Client: My target is a Bacillota pyruvate kinase, possibly a single domain: MIKGIIDRFECDLAVIEVDGHTVEYPKYLLPAEAEAGDVVIINGNQFTLDKEETKKRKQEIDELMNDLFED

My starting nanobody is: EVQLVESGGGLVQPGGSLRLSCAASGGTLSIYLTGWFRQAPGKEREFVAAIVAAYGTTAYADSVKGRFTISADNSKNTAYLQMNSLKPEDTAVYYCAKYNGGNGWDWGQGTLVTVSS

Predicted structure:
Amino acid sequence: MIKGIIDRFECDLAVIEVDGHTVEYPKYLLPAEAEAGDVVIINGNQFTLDKEETKKRKQEIDELMNDLFED
Amino acid sequence: EVQLVESGGGLVQPGGSLRLSCAASGGTLSIYLTGWFRQAPGKEREFVAAIVAAYGTTAYADSVKGRFTISADNSKNTAYLQMNSLKPEDTAVYYCAKYNGGNGWDWGQGTLVTVSS
């Protein structure tokens, strides 16, 4: 079971960051609603989005950005 | 281990423009908060601009808003800072930085921008 974050889509490929490295997978293996920045769980050929972890990640980033600007 | 290399600094007249680049290796930028900071002589390092390319979010310090634009080219793993309408007070060493989620920031070596007539 592998956890990754979708970096981007290029044509028929999804570029996913896993453990600090990017790995290319066929785009058709991902759910149709998958977007760059989504956290994905890879179990063999099953790709599922972790929407709760994605939301948590976005919230952490938003908080950090707000801290940078509240001077 | 991410390595960040800034380029594009130089000497420019007031009102001029420069474009800074931050090339990353050893890790991707697009899904991480990536930003530009600057430090003028005798002053503390200050925030300039930030981007998370994958989420389409950008942010700017009030002092540069409307003049500077941060962008990224994810296929080149590179972030850019377009600096327009430069002022003498923009003179500083500009640093690229990437936030590593809890382990703090990775910093580049810096590129000098001098705005002087």

How does it sit?

Consultant: The structures and binding effects here all come from computer models, not measurements. Numbering is sequential along each chain, not by antibody convention.

In CDR1, T28 and S30 hydrogen-bond to target D7, and Y32 to target E17, both acidic strand residues. In CDR2, Y55 hydrogen-bonds to target R57 and the G37 backbone while resting against K58 and I61. Binder L33, F47, V52, T57, A59, Y99 and W105 cover the target's hydrophobic helical face: I61, L64, M65, L68 and F69. This is our parent sequence until a better mutant replaces it.

Client: Should I avoid combining Y to D at position 32, L to F at position 33 and W to H at position 105?

Consultant: Yes, predicted binding drops sharply. The original residues engage target E17, L64, M65 and L68. The mutant cannot be placed reliably, so its contacts are unknown.

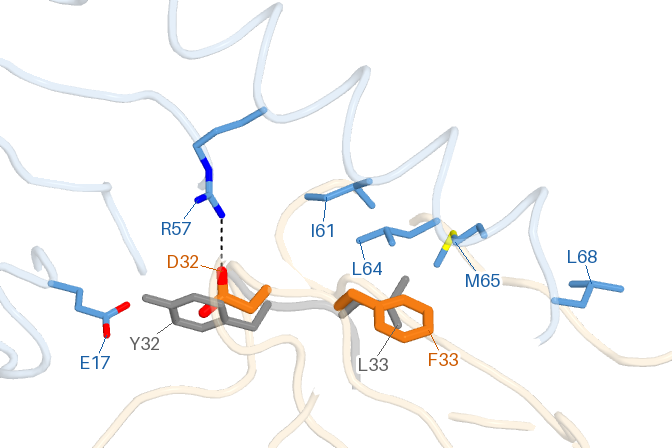
Changes to D32 and F33 near target E17, L64 and M65, with old side chains gray, new ones orange and target residues blue. Throughout, dashed lines are the polar contacts of just the one model drawn; the text counts only contacts that most of the models share.

Client: What consequence do I to S at position 51, Y to G at position 55 and A to I at position 59 have?

Consultant: Modelled binding becomes much weaker. No dependable pose emerges. Glycine removes the ring and hydroxyl reaching target G37, R57 and I61, a plausible but unisolated cause.

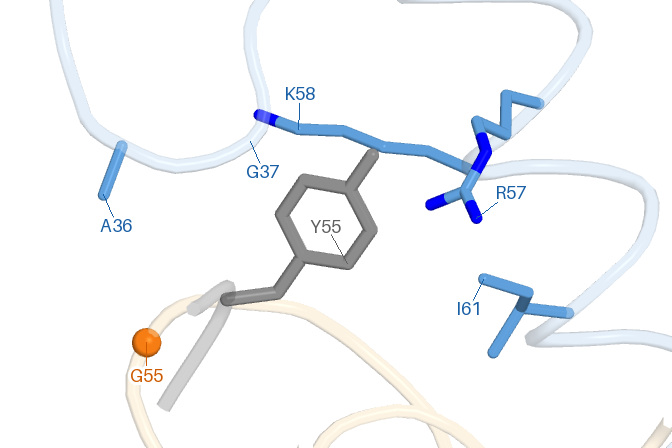
The change to G55, overlaid on the parent pose, near target G37, R57 and I61.

Client: What happens with Y to E at position 32, V to P at position 52 and T to D at position 57?

Consultant: Predicted binding falls steeply. The placement is uncertain, but the new acids may suit neither the target's acidic E17 nor its oily M65.

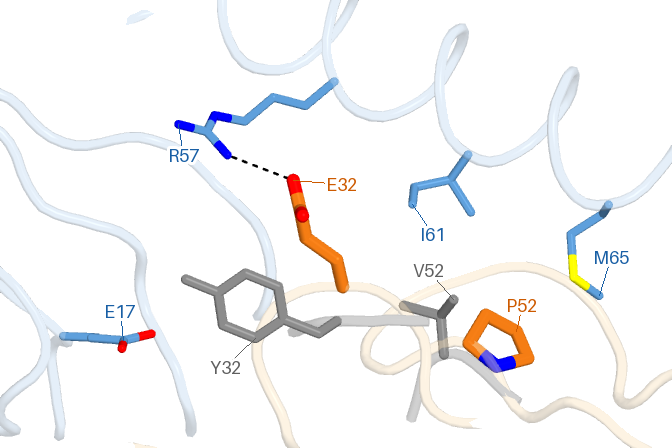
Changes to E32 and P52 near target E17 and I61.

Client: Are T to R at position 28, I to N at position 31 and T to L at position 57 favourable or unfavourable?

Consultant: Favourable, as predicted together, so they enter the parent sequence. R28 replaces a hydrogen bond to target D7 with a salt bridge and lies against E17 and T22, despite the target's positive R8 nearby. N31 adds a hydrogen bond to target E17, and L57 maintains contact with target M65. Better pairing with the acidic patch probably helps.

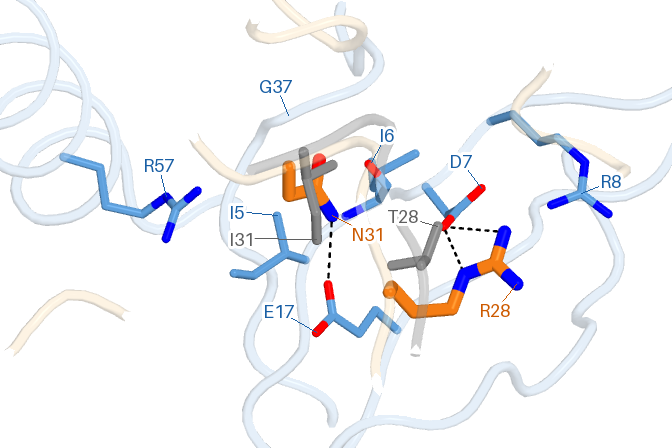
Changes to R28 and N31 near target D7, R8 and E17.

Client: Does A to P at position 59 make a poorer binder than that parent sequence?

Consultant: Yes, a poorer one in the model. Proline keeps target F69 and adds M65, so the contacts don't explain it. Backbone strain is possible.

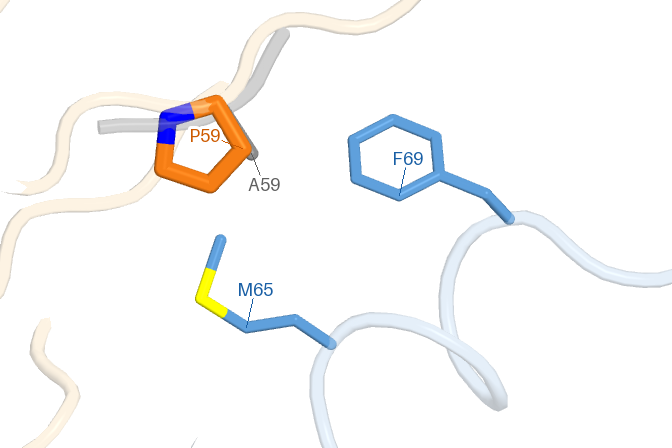
The change to P59 near target M65 and F69.

Client: Is combining R to L at position 28, L to I at position 57 and Y to F at position 99 neutral?

Consultant: No, it's predicted to be very detrimental. L28 forfeits the salt bridge to target D7, and I57 only grazes the helix, while F99 still meets target L64. Either loss could matter.

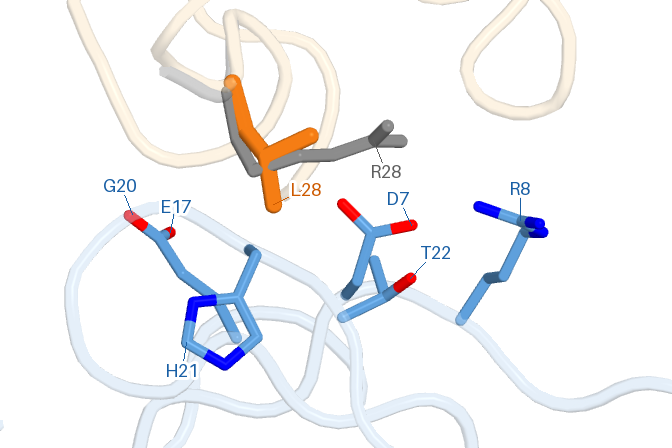
The change to L28 near target D7, E17 and T22.

Client: Should I avoid R to T at position 28 with L to T at position 57 and G to P at position 101?

Consultant: Yes, computed binding drops heavily. T28 hydrogen-bonds to target E17 instead of bridging to D7, probably a poor trade. T57 still touches target M65, and position 101 makes no lasting contact either way.

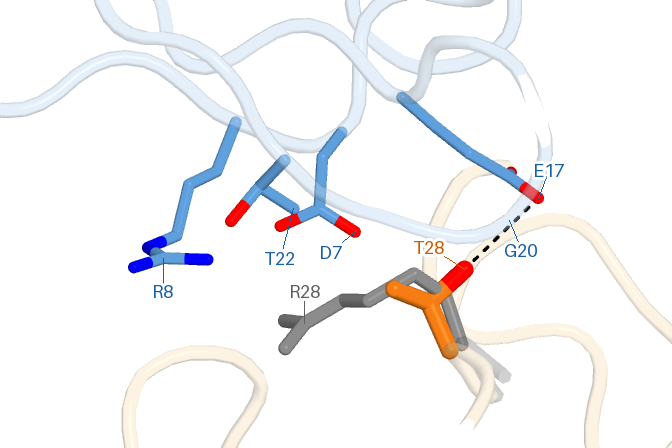
The change to T28 near target D7 and E17.

Client: What follows from R to D at position 28, L to G at position 57 and Y to N at position 99?

Consultant: Expected binding becomes far weaker. D28 puts negative charge beside target D7 and E17, likely turning attraction into repulsion. The smaller G57 and N99 scarcely reach the helix.

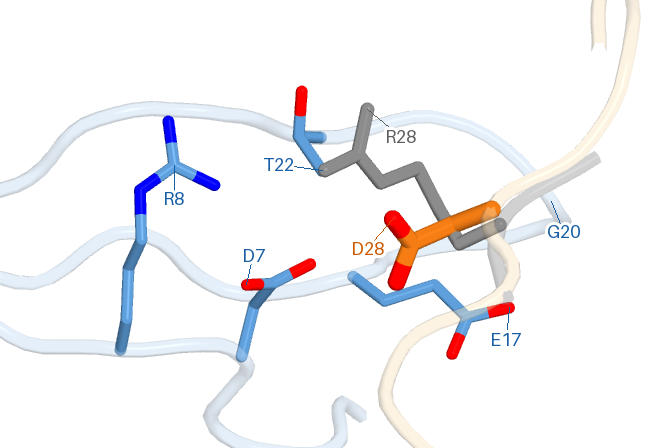
The change to D28 near target D7 and E17.

Client: What happens with S to N at position 30, V to L at position 52 and Y to R at position 55?

Consultant: Predicted binding goes down a long way. R55 gains a salt bridge to target D62 but loses tyrosine's packing and hydrogen bonds. L52 slips from target I61, and N30 bonds to target D7's backbone. The new charge pair apparently cannot compensate.

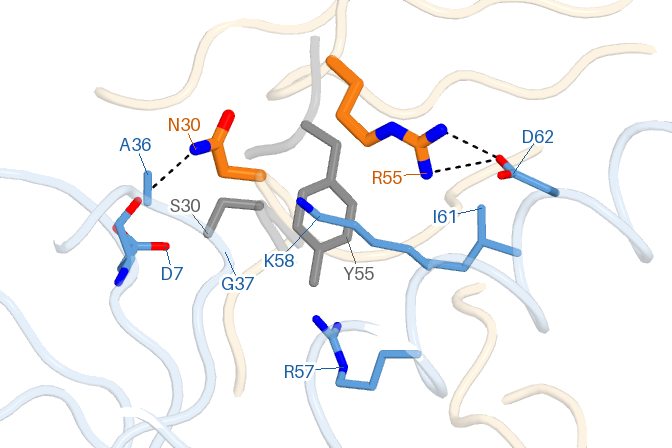
Changes to N30 and R55 near target D7, R57 and D62.

Client: Are G to Y at position 26, Y to N at position 32 and L to I at position 33 favourable or unfavourable?

Consultant: Strongly unfavourable in the prediction. Y26 reaches target H21 and I33 adds target I61, but N32 lets go of target E17, and binder Y55 loses its bond to target R57. Those losses may outweigh the extra packing.

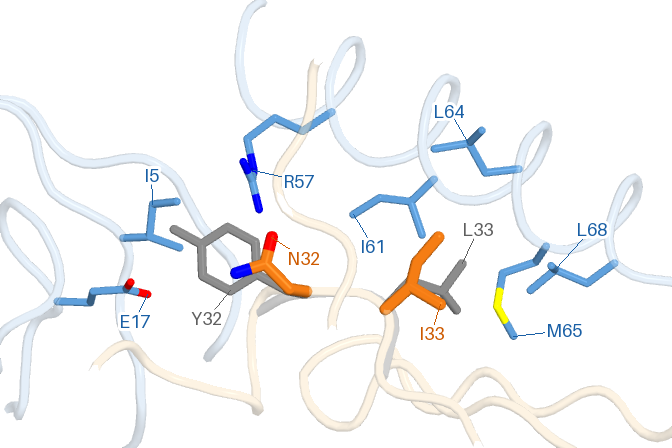
Changes to N32 and I33 near target E17, I61 and L64.

Client: Does T to P at position 58 give a poorer binder?

Consultant: Yes, it's predicted to be poorer. Threonine only brushes target M65, and proline has no stable contact. Binder Y55 loses its bond to target R57, suggesting an indirect effect on the loop.

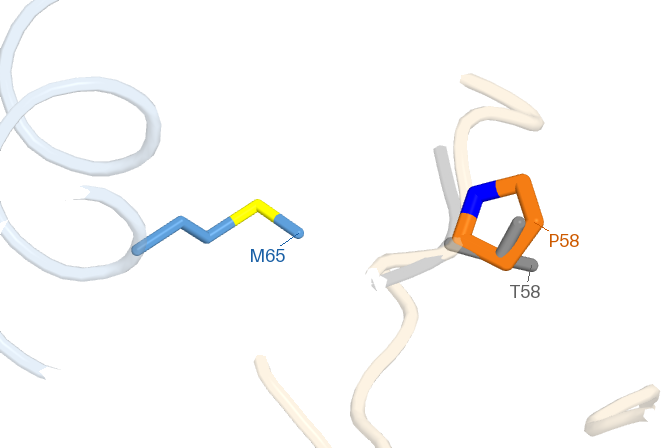
The change to P58 near target M65.

Client: Is G to D at position 27 neutral?

Consultant: No, it's detrimental in the model. Glycine skims target G20, whereas aspartate sits near target E17, where like charges probably repel.

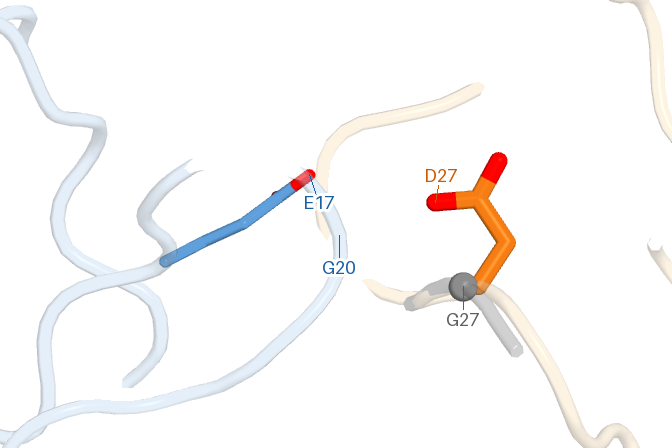
The change to D27 near target E17 and G20.

Client: Should I avoid A to Q at position 54 with Y to D at position 55 and T to I at position 58?

Consultant: Yes, predicted binding drops greatly. Q54 bonds to target D7's backbone and D55 pairs with target K58, while I58 stays peripheral. Tyrosine's contacts vanish, and again a salt bridge seems an inadequate substitute.

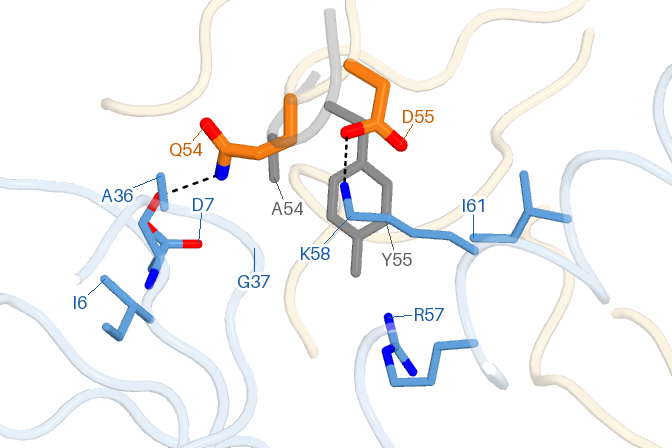
Changes to Q54 and D55 near target D7, A36 and K58.

Client: What consequence do Y to H at position 32, A to V at position 54 and Y to N at position 55 have?

Consultant: Computed binding becomes much weaker. H32 retains target E17 and V54 adds target G37, but N55 holds on to nothing, making tyrosine's removal the leading suspect.

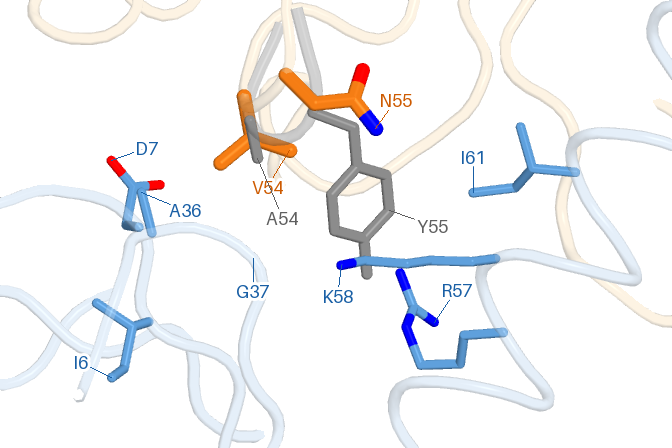
Changes to V54 and N55 near target A36, G37 and R57.

Client: What happens with Y to H at position 99?

Consultant: Predicted binding goes up, and H99 joins the parent sequence. Both rings rest against target L64, so the contacts leave the gain unexplained.

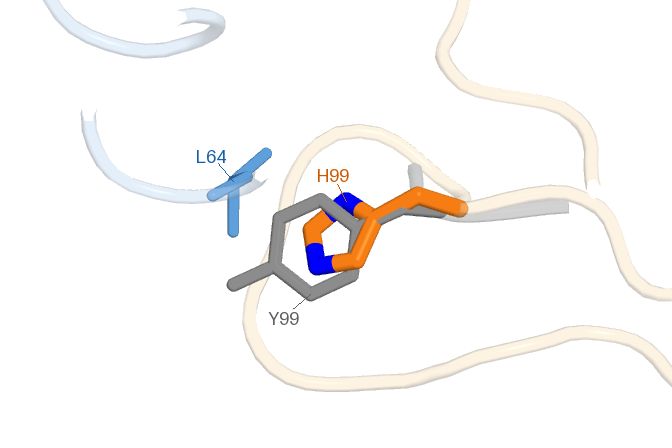
The change to H99 near target L64.

Client: Are Y to W at position 32, T to V at position 34 and G to P at position 101 favourable or unfavourable?

Consultant: Favourable in the model, and all are carried forward. W32 preserves the hydrogen bond and packing with target E17. Positions 34 and 101 still lack stable target contact, but might shape the loops. Binder N31 gains a bond to target I6's backbone, and binder A50 meets target M65. No single change can take the credit.

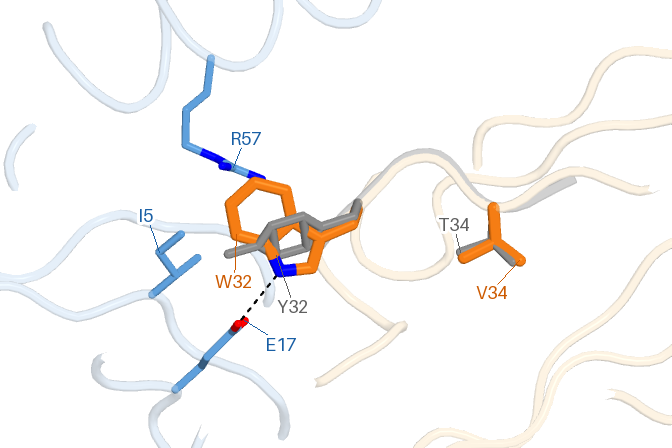
Changes to W32 and V34 with target I5, E17 and R57.

Client: Do R to T at position 28, W to Y at position 32 and L to A at position 33 give a poorer binder?

Consultant: Yes, far poorer by prediction. Y32 still holds target E17, but T28 lacks the bridge to target D7, and A33 hardly reaches target L64 and M65. Both patches probably suffer.

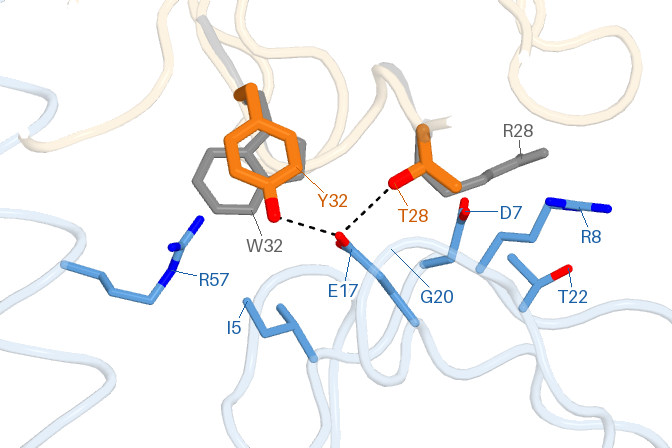
Changes to T28 and Y32 near target D7 and E17.

Client: Is combining R to T at position 28, N to I at position 31 and H to Y at position 99 neutral?

Consultant: No, it's expected to be highly detrimental. T28 offers target D7 a hydrogen bond rather than a salt bridge, and I31 loses the bonds to target I6 and E17. Y99 still touches target L64 but undoes an earlier gain.

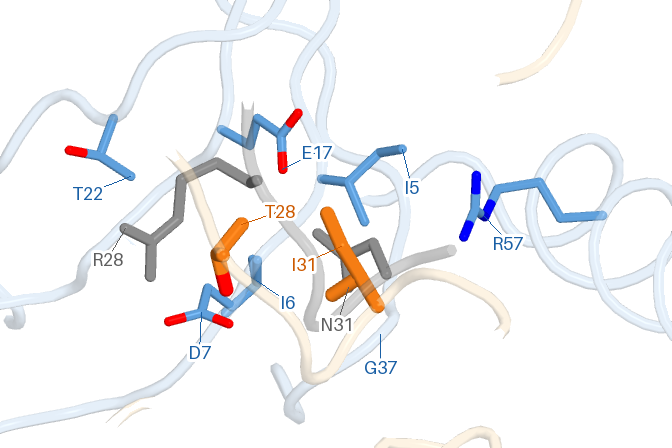
Changes to T28 and I31 near target I6, D7 and E17.

Client: Which design comes out best?

Consultant: The one carrying R28, N31, W32, V34, L57, H99 and P101. Its interface is confidently modelled, and it is predicted to bind far better than the start: EVQLVESGGGLVQPGGSLRLSCAASGGRLSNWLVGWFRQAPGKEREFVAAIVAAYGLTAYADSVKGRFTISADNSKNTAYLQMNSLKPEDTAVYYCAKHNPGNGWDWGQGTLVTVSS

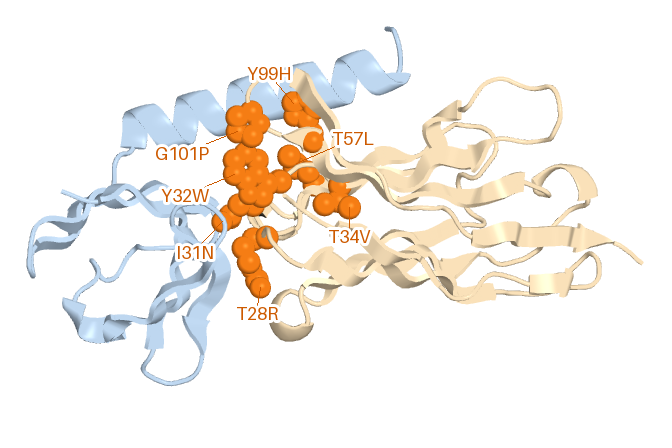
The final complex, with the target pale blue, the binder pale orange and side chains differing from the start as orange spheres.

Client: So what does this target want from a binder?

Consultant: Opposite target D7 and E17, the predictions favour positive charge and hydrogen-bond donors: binder R28, S30, N31 and an aromatic donor such as W32. They favour keeping binder Y55, which combines packing with hydrogen bonds to target G37 and R57. Over the helix, they favour hydrophobic cover from binder L33, F37, F47, A50, V52 and A59, with histidine at position 99.

Most changes come in groups, so these preferences are largely inferred. The predictions argue against acids near the acidic patch, proline at binder position 58 or 59, stripping away side chains that cover the helix, and giving up binder R28 or Y55.